The target is a chemoreceptor zinc-binding domain-containing protein from Bacteroidota.

Target sequence: MESKVYNISELQFEHRLWKSEMKIIIGELNVYQKWLGCMGQKSHSVEFQKKIEKFQNKFVIQKTHFDSFNDKINSRDNFINSLEKEQSKNVSKENITDHSNLRSDINYALKLYKELTADYKIFCESAEF

Starting antibody Fv, numbered sequentially along each chain: VH: QVQLVQSGAEVKKPGSSVKVSCKSSGGSSDNYIISWVRQAPGQGLDWMGGILPVYDRTAYAQKFQGRVTISADIFSNTAYMELNSLTSEDTAVYFCARTSLKLKALAEYVWGQGTTVTVSS VL: QSALTQPPAVSGTPGQRVTISCSGSDSIFGNYDANWYQQFPGTAPKLLIYSDNKRPSVVPDRFSGSKSGTSASLAISGLQSEDEAEYYCAAWRLVRLKAVFGGGTQLTVL

Predicted complex (target, then binder):
């Protein structure tokens, strides 16, 4: 089988899609953290406070992942934009491999985010007084 | 102000296993990564694996996959590395290192003193 | 075998600027963060540079780092005799909890 040749437009489109998705996720994380802070102020239970801190730490880790991906995508956009200015049609095989590796890492982080939000919703339901 | 203190030196026979501990003192306990890195005599640093305790997530270098188990006890602030089926090629100094997410880069910024493991008959 | 290649040795005289290179066979630093470590004989490594070019506050500003898609570089300006040590680059992939170290570079100060 021959490998598919990617053009600049396909890479730019996927970059835009990722940035849009991650912007939504970061917004959701900010809401979850704010709500978690409110919940923590209502109870003095040591065990409840430990769970609050564990979720807060996980939210920080998730934001760190997506902030790092945004930085990587911006760097890739700058390079790809320079190719477009020079009217180059094709991206190097090395750059296509880097893009595929970034996709894999983003999808893995999205999986971790999905698991975290599922656990968080269960926690919120169980924490009603 | 974070310190990592590792368990003492060990002498092991081929075919046995070793479990090295790494206890954190000071600093935040929940939001960090513990990595394990070894260094054979006269050789470079060789990453073995790591753990993110808050998620109970581990990763291993392929070279050690199946022989190494990394774990952590958040309550005692102690991480462990167990290496099985030892050979003389496993003779090395074993380091733990801690990465804080406060640096916004996951780099090992604090290292333990190292644990010498000698495998000989 | 390291996936990152460093020169085995570099040398310089006091006051000089030296650089230590770190490269992979693929564009490894396109997806990984670059770190640098200093190690004196018989001691644990010490972090010098993280996130490609950032420096912990305890590290003097004469140490600097840079990265391109295929390589990372550590620069030491104003070389001092106490800088004689082994220097390691590493590549770090945050979301996967994975790292790889270079083979190390012995710096000699003459």
């Amino acid at each position: 089988m021959e490998s598919k040749v990617y053009n600049i437009s396909e890479l730019q489109f996927e970059h835009r899609l990722w940035k849009s998705e991650m912007k939504i996720i970061i917004g959701e994380l900010n809401v979850y953290q704010k709500w978690l802070g409110c919940m923590g102020q209502k109870s003095h239970s040591v065990e409840f406070q430990k769970k609050i801190e564990k979720f807060q730490n996980k939210f920080v880790i998730q934001k760190t992942h997506f902030d790092s991906f945004n930085d990587k995508i911006n760097s890739r956009d700058n390079f790809i934009n320079s190719l477009e200015k020079e009217q180059s049609k094709n991206v190097s095989k090395e750059n296509i491999t880097d893009h595929s590796n970034l996709r894999s890492d983003i999808n893995y982080a999205l999986k971790l985010y999905k698991e975290l939000t599922a656990d968080y919703k269960i926690f919120c339901e169980s924490a009603e007084f | 102000q974070v310190q990592l203190v590792q368990s003492g030196a060990e002498v092991k026979k081929p075919g046995s296993s070793v479990k090295v501990s790494c206890k954190s003192s000071g600093g935040s306990s929940d939001n960090y990564i513990i990595s394990w890195v070894r260094q054979a005599p006269g050789q470079g640093l060789d990453w073995m694996g790591g753990i993110l305790p808050v998620y109970d997530r581990t990763a291993y270098a392929q070279k050690f996959q199946g022989r190494v188990t990394i774990s952590a006890d958040i309550f005692s602030n102690t991480a462990y590395m167990e290496l099985n089926s030892l050979t003389s090629e496993d003779t090395a100094v074993y380091f733990c290192a801690r990465t804080s997410l406060k640096l916004k880069a996951l780099a090992e910024y604090v290292w333990g003193q190292g644990t010498t493991v000698t495998v000989s008959s | 075998q390291s996936a990152l290649t460093q020169p085995p040795a570099v040398s310089g005289t006091p006051g000089q600027r030296v650089t230590i290179s770190c490269s992979g066979s693929d564009s490894i630093f396109g997806n990984y963060d670059a770190n640098w470590y200093q190690q004196f004989p018989g001691t644990a490594p010490k972090l010098l540079i993280y996130s490609d070019n950032k420096r912990p506050s305890v590290v003097p500003d004469r140490f600097s780092g840079s990265k391109s898609g295929t390589s990372a570089s550590l620069a030491i300006s104003g070389l001092q005799s106490e800088d004689e040590a082994e220097y390691y680059c590493a590549a770090w992939r945050l979301v996967r909890l994975k790292a790889v170290f270079g083979g190390g570079t012995q710096l000699t100060v003459l």

All structures here are modeled, and every effect on binding is a computed estimate that no experiment has tested.

Round 1. How does light N31Y + light V95L compare with the starting design?

Result: It ranks far worse, and the start remains the running best. Light Asn31 originally hydrogen-bonds to the backbone of target Asp98, while light Val95 sits against target His65, Phe69, Asp105, Tyr108 and Ala109. Larger side chains may crowd these sites, but the variant cannot be placed reliably enough to tell.

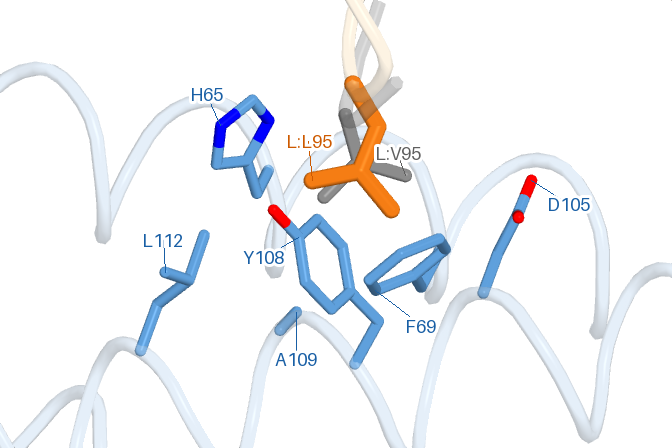
Light V95L, old side chain in gray and new in orange, with target residues including His65, Phe69 and Tyr108 in blue. Only one of the repeated predictions is pictured each time, with dashes for its possible hydrogen bonds; the text follows the consensus of the predictions, so the two can differ.

Round 2. What does heavy Y55F + light L94T do?

Result: The pair ranks better and becomes the running best. In CDR-H2, Phe55 gives up the tyrosine's hydrogen bonds to target Gln62 and the Lys58 backbone but still lies against Lys58 and Ile61. In CDR-L3, Thr94 only grazes target His65, where leucine contacted both Thr64 and His65. These lost contacts do not explain the gain.

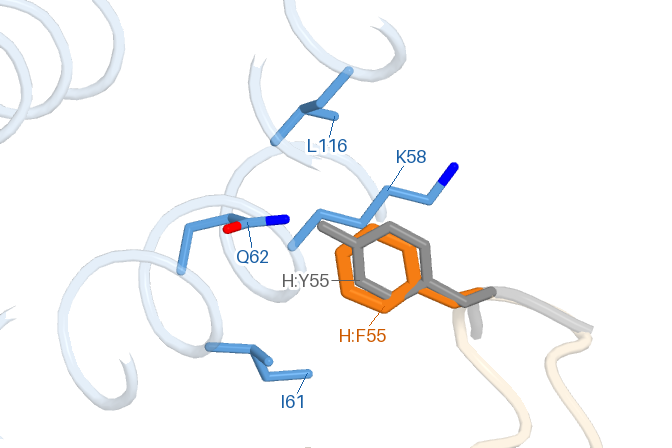
Heavy Y55F beside target Lys58, Ile61, Gln62 and Leu116.

Round 3. How does light N31S + light R93N fare?

Result: It comes out ahead in the prediction, and both changes carry forward. In CDR-L1, Ser31 trades a hydrogen bond to the target Asp98 backbone for one to Asp105, keeping its contacts with Lys72 and Asn101. In CDR-L3, Asn93 replaces arginine's salt bridge to Asp105 with a hydrogen bond. Light Asp26 and Ser27 also gain contacts, so shorter polar side chains may let the loops settle closer.

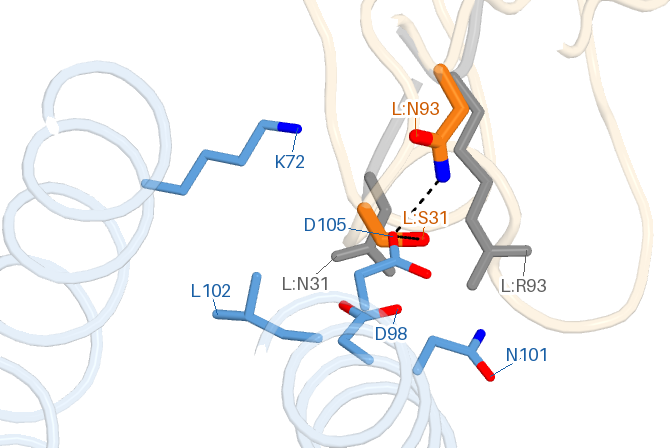
Light N31S + light R93N near target Lys72, Asp98, Asn101 and Asp105.

Round 4. Where does heavy K102E + light V95F rank?

Result: It ranks worse and is dropped. Light Phe95 adds contacts with target Asp105 and Leu112, while heavy position 102 in CDR-H3 stays peripheral with either charge. Heavy Arg57 loses its hydrogen bond to target Tyr108, so the bigger ring may fit at its neighbors' expense.

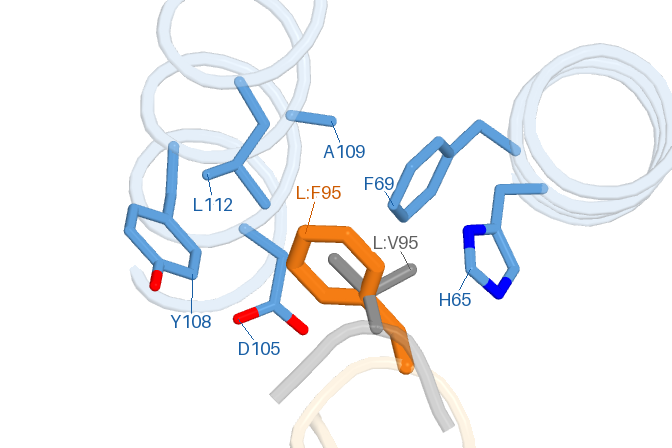
Light V95F among target His65, Phe69, Asp105, Tyr108 and Leu112.

Round 5. What follows from heavy F55Y + light R96K?

Result: A predicted loss, so neither change is kept. Heavy Tyr55 regains the hydrogen bond to target Gln62 but loses phenylalanine's contact with Leu116. In CDR-L3, Lys96 keeps the salt bridge to target Asp105 and one hydrogen bond to Ser104, but misses the Ser104 backbone. Arginine's branched tip may serve these partners better than a single amine.

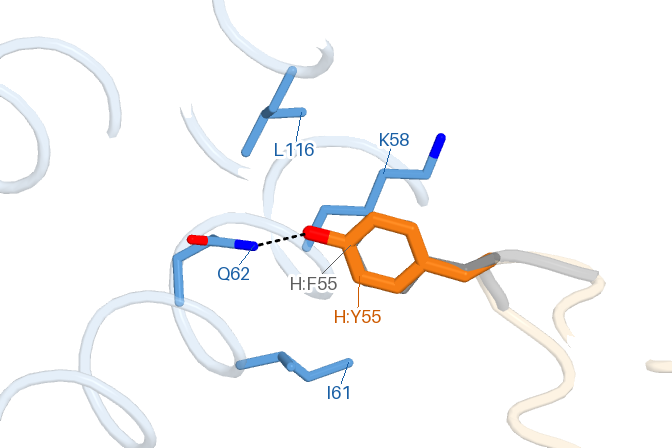
Heavy F55Y with target Lys58, Ile61, Gln62 and Leu116.

Round 6. How does heavy V54L + light S31Y compare with the running best?

Result: It comes out far behind in the prediction and is discarded. In CDR-H2, Leu54 adds contact with target Asn57. Light Tyr31 still touches target Asn101 but loses the hydrogen bonds to Lys72 and Asp105, suggesting that a ring is too bulky for serine's place.

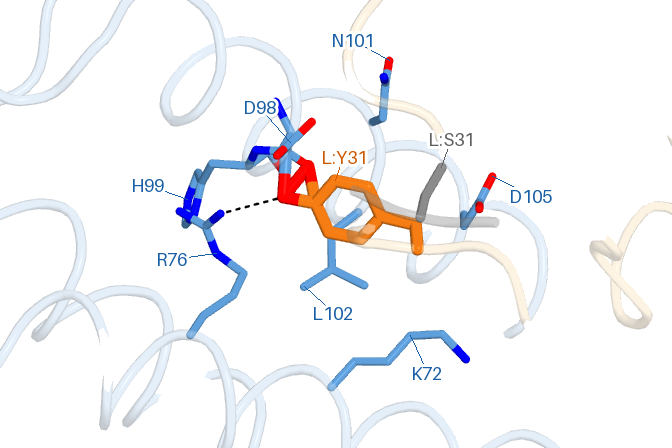
Light S31Y near target Lys72, Asn101 and Asp105.

Round 7. What is the effect of heavy F55Y + light V95I?

Result: A large predicted loss leaves the running best unchanged. Heavy Tyr55 recovers both of its original hydrogen bonds but again leaves target Leu116. Light Ile95 reaches target Leu112 and loses Phe69, so even one extra carbon may alter the fit in this largely hydrophobic patch.

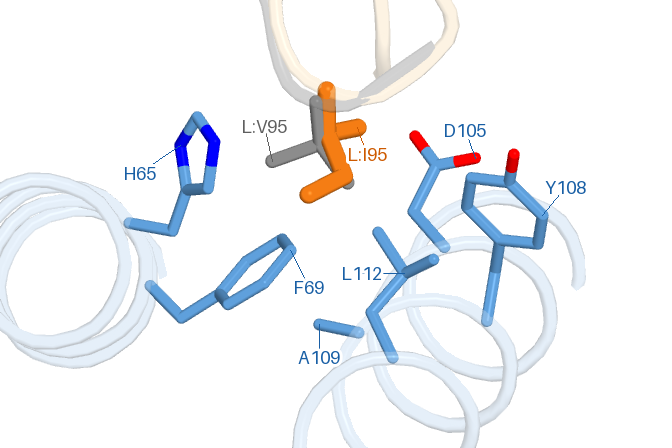
Light V95I among target His65, Phe69, Tyr108 and Leu112.

Round 8. How does heavy F55Y + light G30R fare?

Result: It ranks far worse and is set aside. In CDR-L1, Arg30 forms salt bridges with target Glu94 and Asp98, where glycine only brushed Asp98. However, light Asp26 and Ser27 lose hydrogen bonds to target Asn101 and Glu94, and heavy Tyr55 again exchanges target Leu116 for polar contacts. The light loop may need glycine's flexibility, though either change could be responsible.

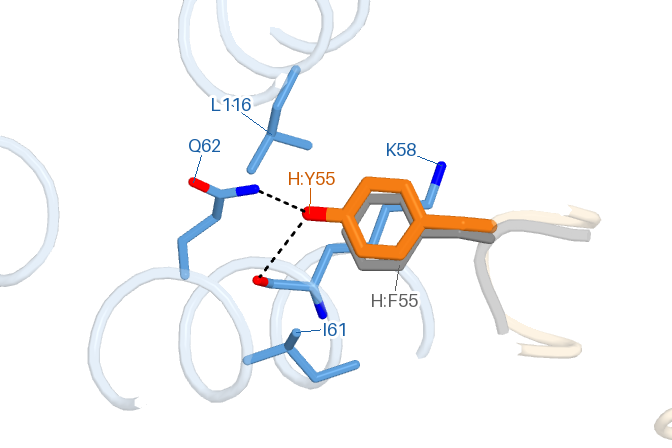
Heavy F55Y alongside target Lys58, Ile61, Gln62 and Leu116.

Round 9. What happens with heavy D30G + light R96P?

Result: The predicted loss is large, and the running best stands. The changes remove the CDR-H1 aspartate that hydrogen-bonds to target Asn57 and the arginine that engages target Ser104, Asp105 and Tyr108. Proline cannot donate those hydrogen bonds, but there is no dependable model of the new complex to inspect.

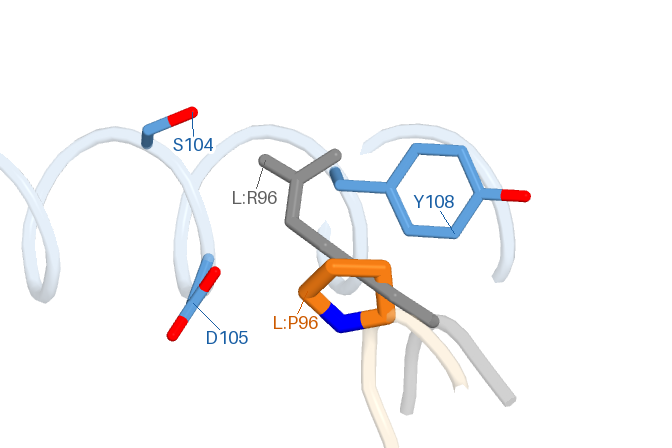
Light R96P beside target Ser104, Asp105 and Tyr108.

Round 10. Where does heavy L52F + light S31T land?

Result: It comes out behind in the prediction and is not kept. In CDR-H2, Phe52 contacts target Ile61 just as leucine does. Light Thr31 gains target Leu102 but loses the hydrogen bond to Asp105, perhaps because its extra methyl group redirects the hydroxyl.

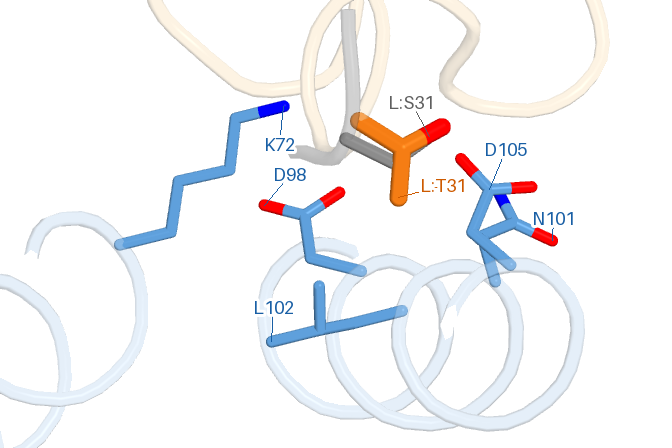
Light S31T with target Lys72, Asn101, Leu102 and Asp105.

Round 11. What does heavy D30V + light S31G do?

Result: The pair ranks worse and is dropped. Heavy Val30 loses the hydrogen bond to target Asn57, and light Gly31 only skims target Lys72, Asn101 and Asp105. A new salt bridge from heavy Lys102 to target Asp71 apparently does not compensate. Small size alone may not suffice at light 31.

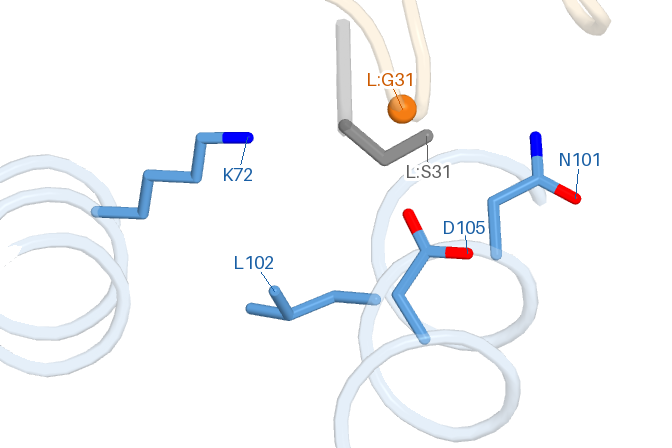
Light S31G near target Lys72, Asn101 and Asp105.

Round 12. How does heavy V54E + light D33Q rank?

Result: Far worse, so the running best holds. Heavy Glu54 leaves target Lys54 and Lys58 for Asn57 and Ile61, forming no salt bridge. Valine may suit the lysines by resting on their hydrocarbon stems. In CDR-L1, neutral Gln33 swaps the salt bridge with target Lys72 for a hydrogen bond to Ser68, and light Ser31 loses its bond to target Asp105.

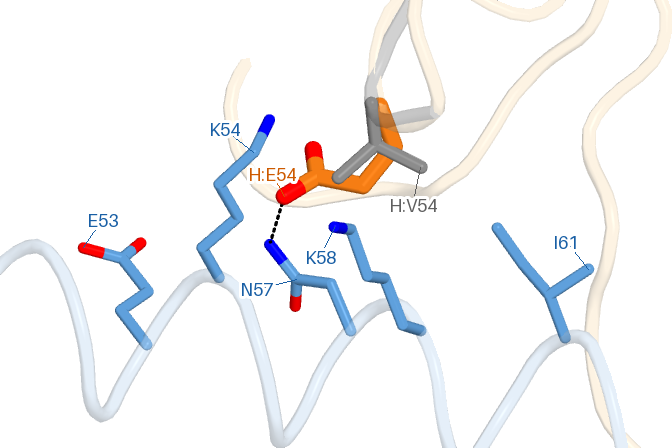
Heavy V54E among target Lys54, Asn57, Lys58 and Ile61.

Round 13. What comes of light V95F + light R96Y?

Result: A large predicted loss, and neither change carries forward. Two rings replace the valine nestled by target Phe69 and the arginine paired with target Asp105. Added bulk and lost charge are plausible causes, though the modeled placement is too uncertain to show new contacts.

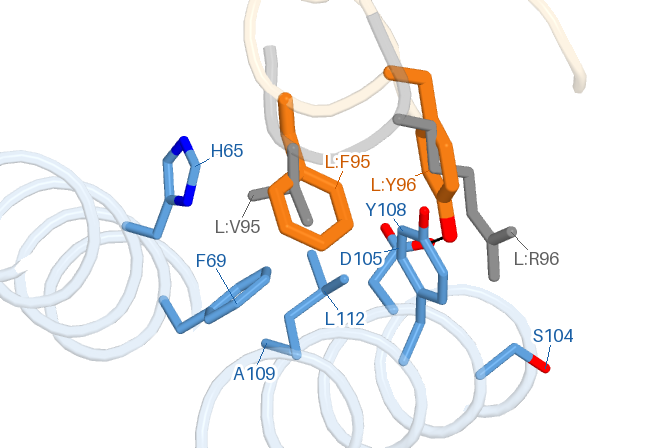
Light V95F + light R96Y with target His65, Phe69, Ser104, Asp105 and Tyr108.

Round 14. How does light D33S + light T94I compare?

Result: It comes out behind in the prediction and is discarded. Light Ile94 makes fuller contact with target His65, but light Ser33 loses the salt bridge to target Lys72. As in round 12, that charge pair may be worth more than the contacts gained.

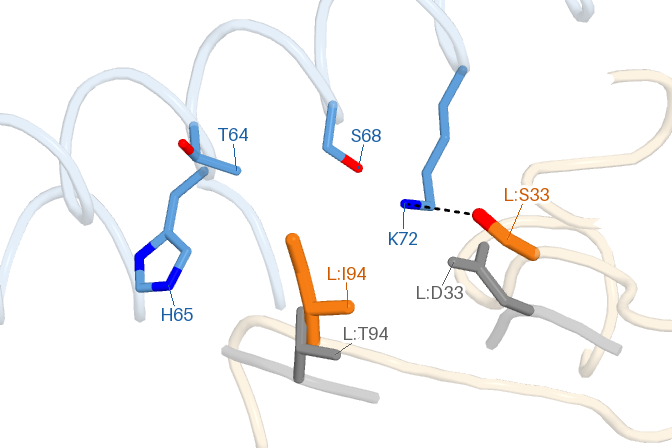
Light D33S + light T94I beside target Thr64, His65, Ser68 and Lys72.

Round 15. What is the effect of light T94V + light R96Y?

Result: It ranks far worse, leaving the running best in place, and yields no trustworthy binding geometry. Light Thr94 hardly meets the target, whereas light Arg96 bonds to target Ser104 and Asp105. Losing arginine is therefore the likelier cause, although the pair does not isolate it.

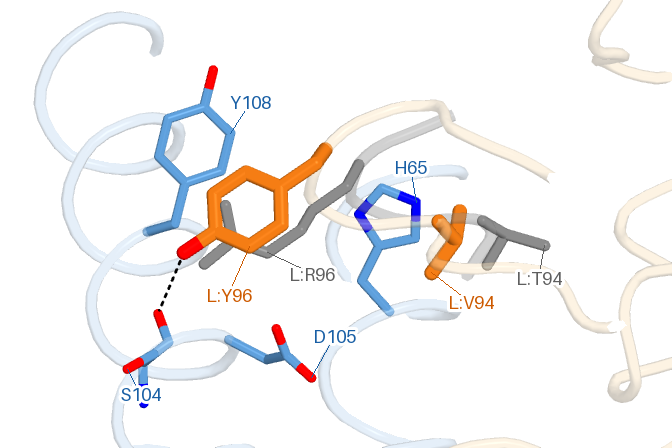
Light T94V + light R96Y near target His65, Ser104, Asp105 and Tyr108.

The overall best is the design from round 3, carrying heavy Y55F + light N31S + light R93N + light L94T. It ranks far better than the start, with moderate confidence in its predicted interface.

Final sequence: VH: QVQLVQSGAEVKKPGSSVKVSCKSSGGSSDNYIISWVRQAPGQGLDWMGGILPVFDRTAYAQKFQGRVTISADIFSNTAYMELNSLTSEDTAVYFCARTSLKLKALAEYVWGQGTTVTVSS VL: QSALTQPPAVSGTPGQRVTISCSGSDSIFGSYDANWYQQFPGTAPKLLIYSDNKRPSVVPDRFSGSKSGTSASLAISGLQSEDEAEYYCAAWNTVRLKAVFGGGTQLTVL

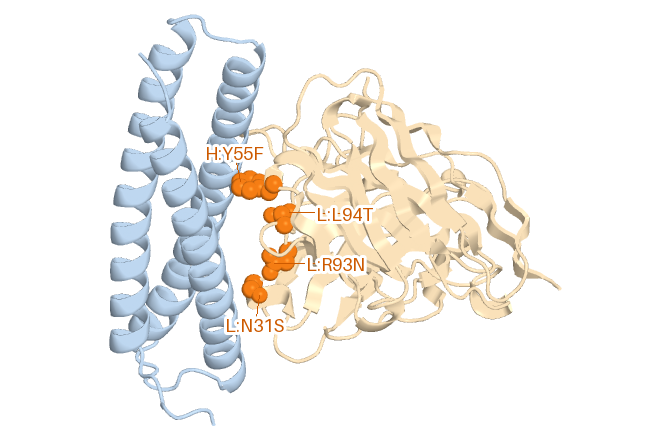
The whole final complex, with the target pale blue, the binder pale orange and side chains that differ from the start as orange spheres.

Because every change comes in a pair, preferences at single positions are inferences. On the heavy chain, the predictions favor nonpolar side chains: Leu52 against target Ile61, Val54 against target Lys54 and Lys58, and Phe55 against target Lys58, Ile61 and Leu116.

On the light chain, they favor compact Val95 among target His65, Phe69, Tyr108 and Ala109, and acidic Asp33 opposite target Lys72. Around target Asp105, they favor hydrogen bonds from light Ser31 and Asn93 and a salt bridge from light Arg96, with small residues nearby at light 30 and 94. They disfavor designs that enlarge light 31 or 95, replace light Arg96, neutralize light Asp33 or restore heavy Tyr55, even when new contacts appear.